User: The target is a putative pre-16S rRNA nuclease from Pseudomonadota.

Target sequence: MLNLTMAQDTHHIHTIETVMGLDFGIAKMGIALGNTLTQTASPLMQFKMDNGKPNWDELLKLIESWQVSTIIIGLPLNVDGTASELGNRAKKFARRLKHQLEEAHRPRPIILADERLTSREAKSLAWEYGLIKSDKEPIDSIASAIMLGSWLRSGEGALLS

Starting binder: NLSEEYKIFRLELNKILKKLIKKNPDGEFTGEEAVEAFEEIKKKIKKKKSKFRKLAEELIKKYEKKKGEILKIKDVFKEAFEEANELHLKNQ

Predicted structure:
């Protein structure tokens, strides 16, 4: 079990980890990297998807080459908290990824994070970093980094079992 | 290329950060130890004109001015991650 906790006076961070944020999409997926001790997150790349399916060998290779220990997948929910069609597909992708990692004998915790809480903060941070030049052009890896940053600060999410 | 140098920089930051926290469980170190950390990173980036090698040099110069000071490891490395991330984004 990944032992990520919010900082407390009596507890120190027990692991220092590279974490990866995934912003699932049908045609492309935004990927971000973060560090649990420093609570920093940054866009890495957009990853090609074929109707919601990645090249699994390439994705697993990427995860391994960056020494990622924990994967956070953003879960797009409707504003009212109900499951969205894209959110259901994201959950299916998450289960497939878990299976692929287990079949490769390289399991990693996968956490599903609620993206509703990051929308307003996401735009603010994107403008601050100069990553969005207008409201019309969101960048997928930026969205992943914003979600990952929110998770690093809150620790909120559901461990995929 | 710049993507590979970003990877080297980040992986070395994480590796050295783990070593420093293990050595210093109170989360503090000296400016001299910060200089030593960034010197190690600089050595891993072989291309002398690399922007990531120059970033390591800038961090070394900054913390050379703080030798003898007690610094928080988390704050020093957070700055380094943020600078590396910003440099990577500028070069996409």
């Amino acid at each position: 079990m990944l032992n990520l906790t919010m900082a407390q006076d009596t507890h120190h961070i027990h692991t220092i980890e590279t974490v990866m944020g995934l912003d699932f999409g049908i045609a492309k997926m935004g990927i971000a990297l973060g560090n649990t001790l420093t609570q920093t997150a940054s866009p890495l790349m957009q990853f090609k998807m074929d109707n919601g399916k990645p090249n699994w060998d390439e994705l697993l290779k990427l995860i391994e080459s960056w020494q990622v220990s924990t994967i956070i997948i953003g879960l797009p929910l409707n504003v009212d908290g109900t499951a969205s069609e894209l959110g259901n597909r994201a959950k299916k992708f998450a289960r497939r990824l878990k299976h692929q990692l287990e079949e490769a004998h390289r399991p990693r915790p996968i956490i599903l994070a609620d993206e509703r809480l990051t929308s307003r903060e996401a735009k603010s941070l994107a403008w601050e970093y100069g990553l969005i030049k207008s409201d019309k052009e969101p960048i997928d890896s930026i969205a992943s980094a914003i979600m990952l940053g929110s998770w690093l600060r809150s620790g909120e999410g559901a461990l995929l079992s | 290329n710049l993507s590979e140098e970003y990877k080297i920089f980040r992986l070395e930051l994480n590796k050295i950060l783990k070593k420093l926290i293990k050595k210093n469980p109170d989360g503090e170190f000296t400016g001299e130890e910060a200089v030593e950390a960034f010197e190690e990173i600089k050595k891993k980036i072989k291309k002398k004109k690399s922007k990531f090698r120059k970033l390591a040099e800038e961090l070394i110069k900054k913390y050379e001015k703080k030798k003898g000071e007690i610094l928080k490891i988390k704050d020093v490395f957070k700055e380094a991650f943020e600078e590396a991330n910003e440099l990577h984004l500028k070069n996409q």

Advisor: All structures here are model-generated, and every effect on binding is predicted from them rather than measured.

User: What does mutating the binder from L to D at position 11 do?

Advisor: It is expected to reduce affinity sharply. In the parent, L11 on helix 1 rests against target W66 and Q67; with aspartate, the model finds no reliable binding arrangement. A short, charged side chain probably covers the tryptophan poorly.

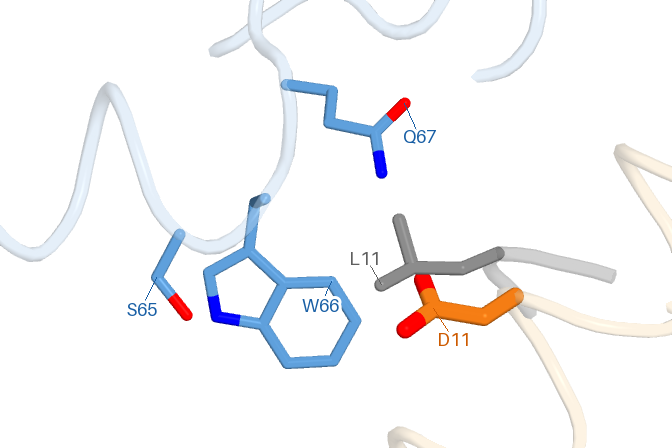
L to D at position 11 near target S65, W66 and Q67, with the old side chain gray, the new orange and target residues blue. Only one of the repeated predictions is pictured each time, with dashes for its possible hydrogen bonds; some don't hold up in repeat predictions, and the text doesn't count them.

User: What about R to L at position 10, N to L at position 14 and K to R at position 78 together?

Advisor: This candidate is predicted to bind better and becomes the parent. The binder shifts: position 10 trades target L33 for S42 while keeping W66, and position 14 replaces a hydrogen bond to target N35 with packing against N35 and W66. On helix 4, R78 keeps the contact with target T38, bonds to its backbone and reaches T40.

Binder Y6, K18 and N85 also gain hydrogen bonds, while K7 loses one. Nonpolar packing around the tryptophan may help, but no single mutation can take the credit.

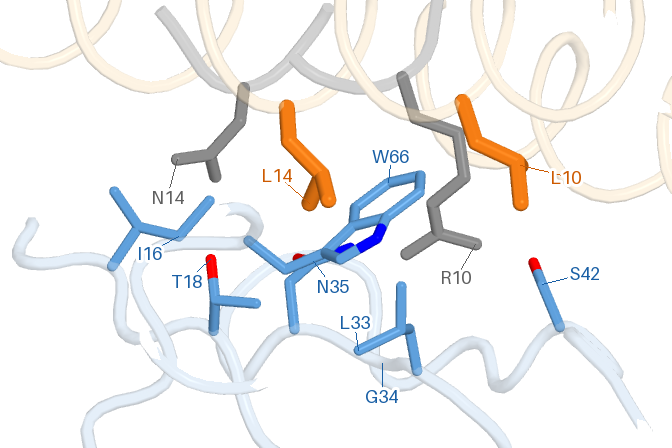
R to L at position 10 and N to L at position 14, near target L33, N35, S42 and W66.

User: And Y to S at position 6?

Advisor: The predicted effect is negative, so the parent stays. Y6, on helix 1, hydrogen-bonds to the backbone of target P43. Serine seems too short to reach, and new contacts at the binder's N-terminus apparently do not compensate.

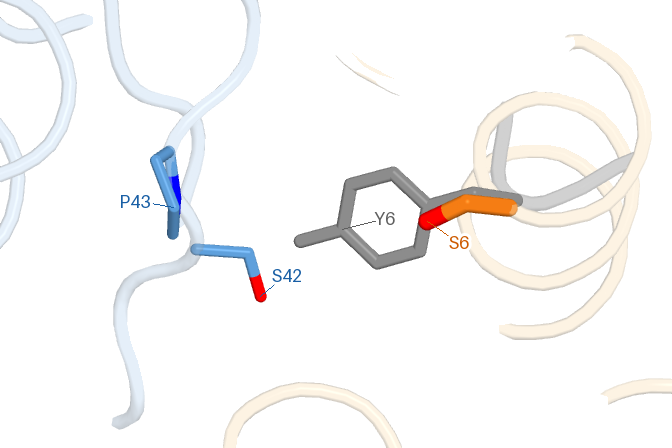
Y to S at position 6, beside target S42 and P43.

User: How does I to L at position 21 fare?

Advisor: It is predicted to bind far worse. This helix 1 position keeps its contact with target L37 and adds I16, while binder Q92 loses target P138. Those contacts do not explain so large a drop.

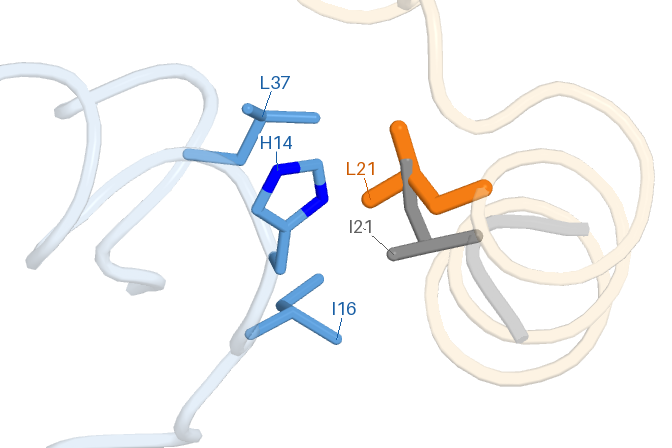
I to L at position 21, with target H14, I16 and L37.

User: What happens with F to Q at position 77?

Advisor: The candidate is much less likely to bind, by the model. F77 on helix 4 only grazes target T38, yet glutamine leaves no dependable placement for the binder. The ring may support the binder's own fold.

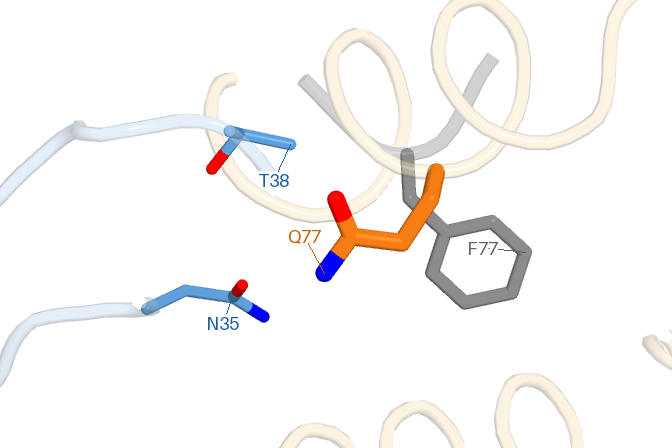
F to Q at position 77, near target N35 and T38.

User: And F to N at position 81?

Advisor: That is predicted to be strongly deleterious. F81 on helix 4 lies against target T38 and T40. Asparagine hydrogen-bonds to target T40 and S42, but the binder shifts, and its L10 and L14 lose packing contacts. The new bonds seem a poor exchange for the ring's broad surface.

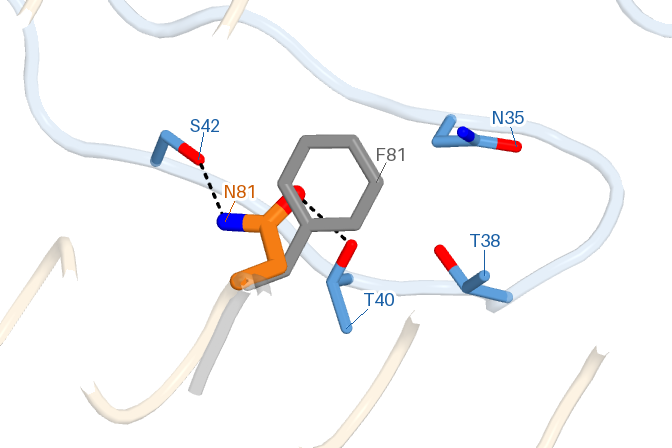
F to N at position 81, among target N35, T38, T40 and S42.

User: What of K to L at position 74, F to Q at position 81 and E to R at position 82?

Advisor: Together they are expected to reduce affinity greatly. In the parent, these helix 4 residues meet the target's L37, T38 and T40, though binder E82 hardly makes contact. The candidate has no convincing docked structure. Losing the phenylalanine may contribute, but the effects cannot be separated.

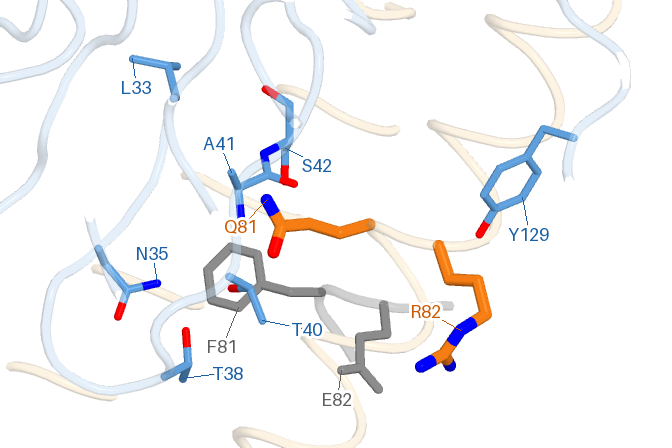
F to Q at position 81 and E to R at position 82, overlaid on the parent's pose near target T38, T40 and S42.

User: How about Y to F at position 6, K to L at position 74 and L to Q at position 89?

Advisor: The predicted effect is strongly negative, and the model cannot place the binder reliably. Phenylalanine lacks the hydroxyl that presumably bonds to target P43. The other mutations alter side chains that meet target L37, Y129 and I142, so any of the three could be responsible.

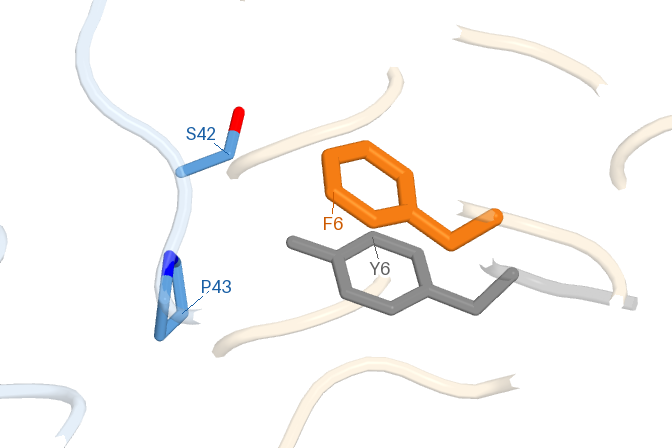
Y to F at position 6, overlaid on the parent's pose beside target S42 and P43.

User: And L to Y at position 89?

Advisor: This candidate is predicted to bind much worse. L89, late in helix 4, touches target Y129 and I142; tyrosine keeps I142 but trades Y129 for P43. The larger ring may fit less well, though the contacts hardly account for the size of the effect.

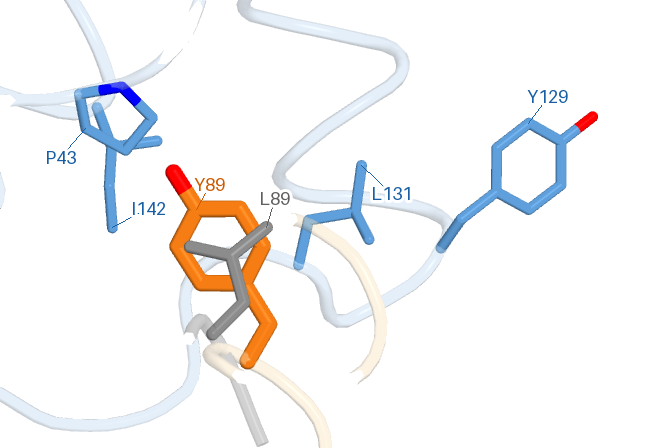
L to Y at position 89, with target P43, Y129, L131 and I142.

User: What does L to R at position 14 do?

Advisor: A large loss of affinity is expected. Arginine leaves the leucine's partners, target N35 and W66, to hydrogen-bond with target T18 and Q67, while binder K18 loses its own bond to that threonine. Compact nonpolar packing appears to suit this spot better.

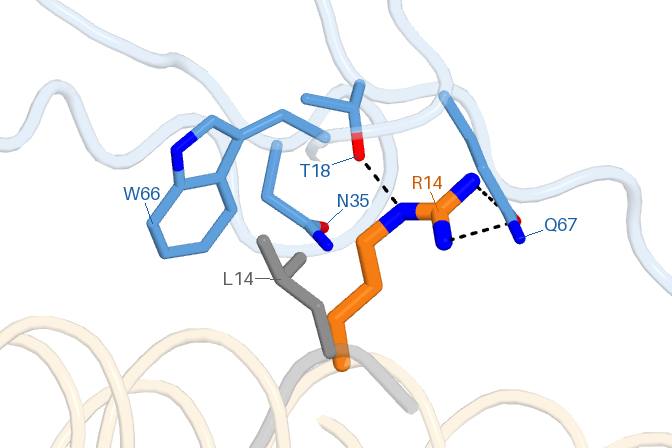
L to R at position 14, among target T18, N35, W66 and Q67.

User: What about L to R at position 10, L to N at position 14 and K to R at position 19?

Advisor: By the model, binding is far less likely. Positions 10 and 14 revert to their starting residues, and the binder shifts toward its original contacts, giving up hydrogen bonds to target P43, T18 and A41. Position 19 makes no lasting contact either way, which suggests that one or both leucines matter.

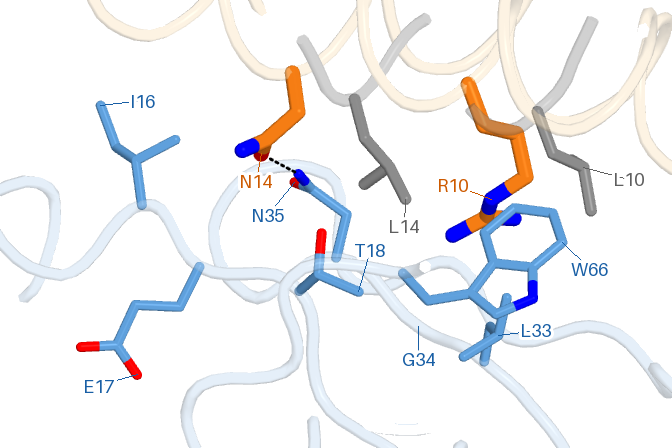
L to R at position 10 and L to N at position 14, near target T18, L33, N35 and W66.

User: And A to K at position 84?

Advisor: It is predicted to be beneficial, and this candidate becomes the parent. Alanine on helix 4 has no stable target contact, whereas lysine hydrogen-bonds to target S42, probably thanks to its reach. Farther away, binder P25 gains a backbone hydrogen bond with target H14.

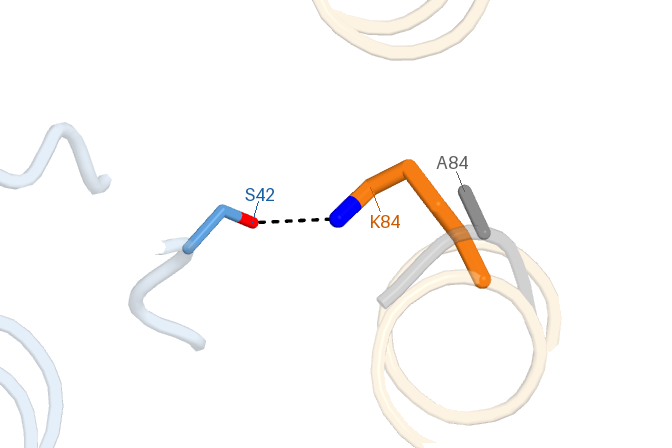
A to K at position 84, beside target S42.

User: How does L to R at position 11 fare?

Advisor: It is expected to enhance affinity and is carried forward. Arginine keeps leucine's packing against target W66 and adds a hydrogen bond to the backbone of target S65. Unlike aspartate, it is plausibly long enough to cover the ring while its polar tip finds a partner.

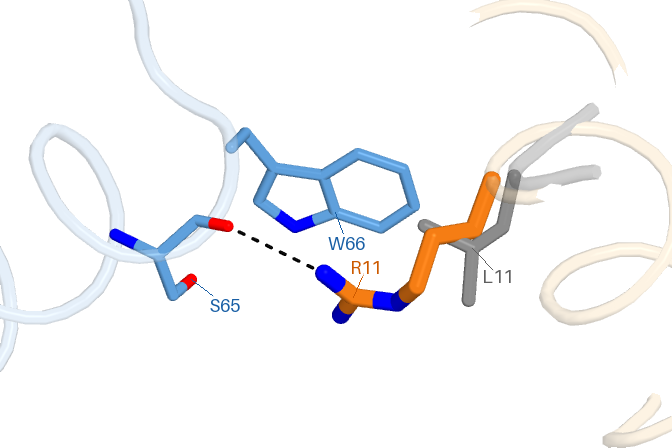
L to R at position 11, with target S65 and W66.

User: What happens with L to Y at position 2?

Advisor: The mutation is predicted to be roughly neutral and is not kept. In the binder's N-terminal loop, leucine touches target L44; tyrosine adds target P43, M45 and a hydrogen bond to S141. However, binder P25 and D26 lose their bonds to target H14, perhaps cancelling the gain.

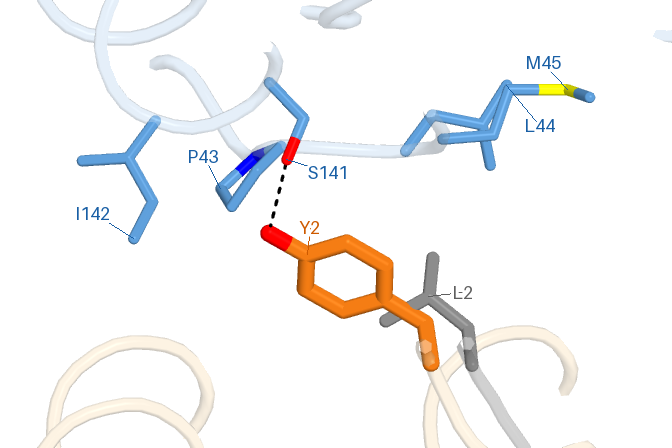
L to Y at position 2, near target P43, L44, M45 and S141.

User: And F to G at position 81?

Advisor: The candidate is predicted to bind worse, so F81 stays. Glycine loses the packing against target T38 and T40, and binder I21 and N85 shed contacts too. As with asparagine, the missing ring is a likely cause, and glycine may also loosen the helix.

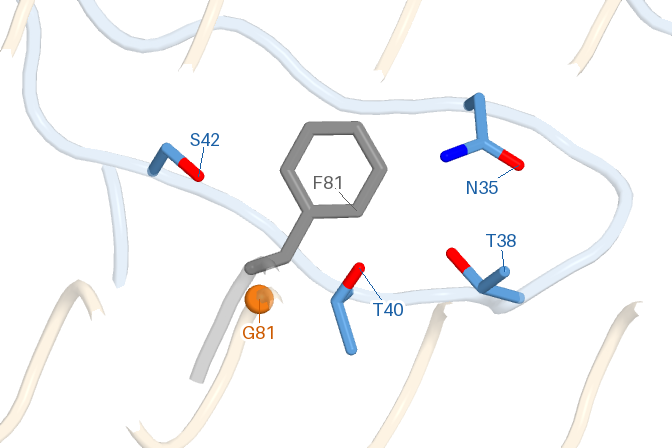
F to G at position 81, among target N35, T38, T40 and S42.

User: Which design is best overall, and what does this target want?

Advisor: The best carries L10, R11, L14, R78 and K84, and is predicted to bind far better than the start.

Final binder: NLSEEYKIFLRELLKILKKLIKKNPDGEFTGEEAVEAFEEIKKKIKKKKSKFRKLAEELIKKYEKKKGEILKIKDVFREAFEEKNELHLKNQ

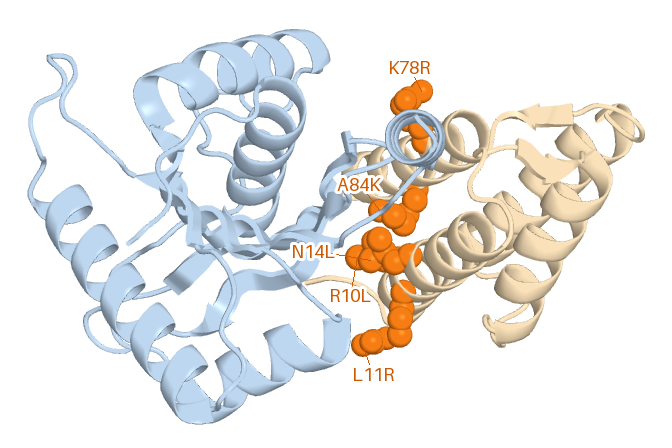
The final complex, with the target pale blue, the binder pale orange and side chains that differ from the start as orange spheres.

On binder helix 1, the predictions favor leucines at 10 and 14 against target W66, alongside an arginine at 11 that both packs and hydrogen-bonds. They also favor tyrosine at 6 for the backbone of target P43, and isoleucine over leucine at 21, near target L37.

On helix 4, they favor an aromatic F81 against target T38 and T40, a long hydrogen-bond donor at 84 for target S42, and leucine at 89 beside target I142. Binder R78 bonds to the target backbone, though its separate contribution is unknown.

They disfavor aspartate at 11, arginine at 14, tyrosine at 89 and removing the rings at 6, 77 or 81. Overall, new hydrogen bonds tend to be predicted to help when they add to existing packing, and to fall short when they replace it.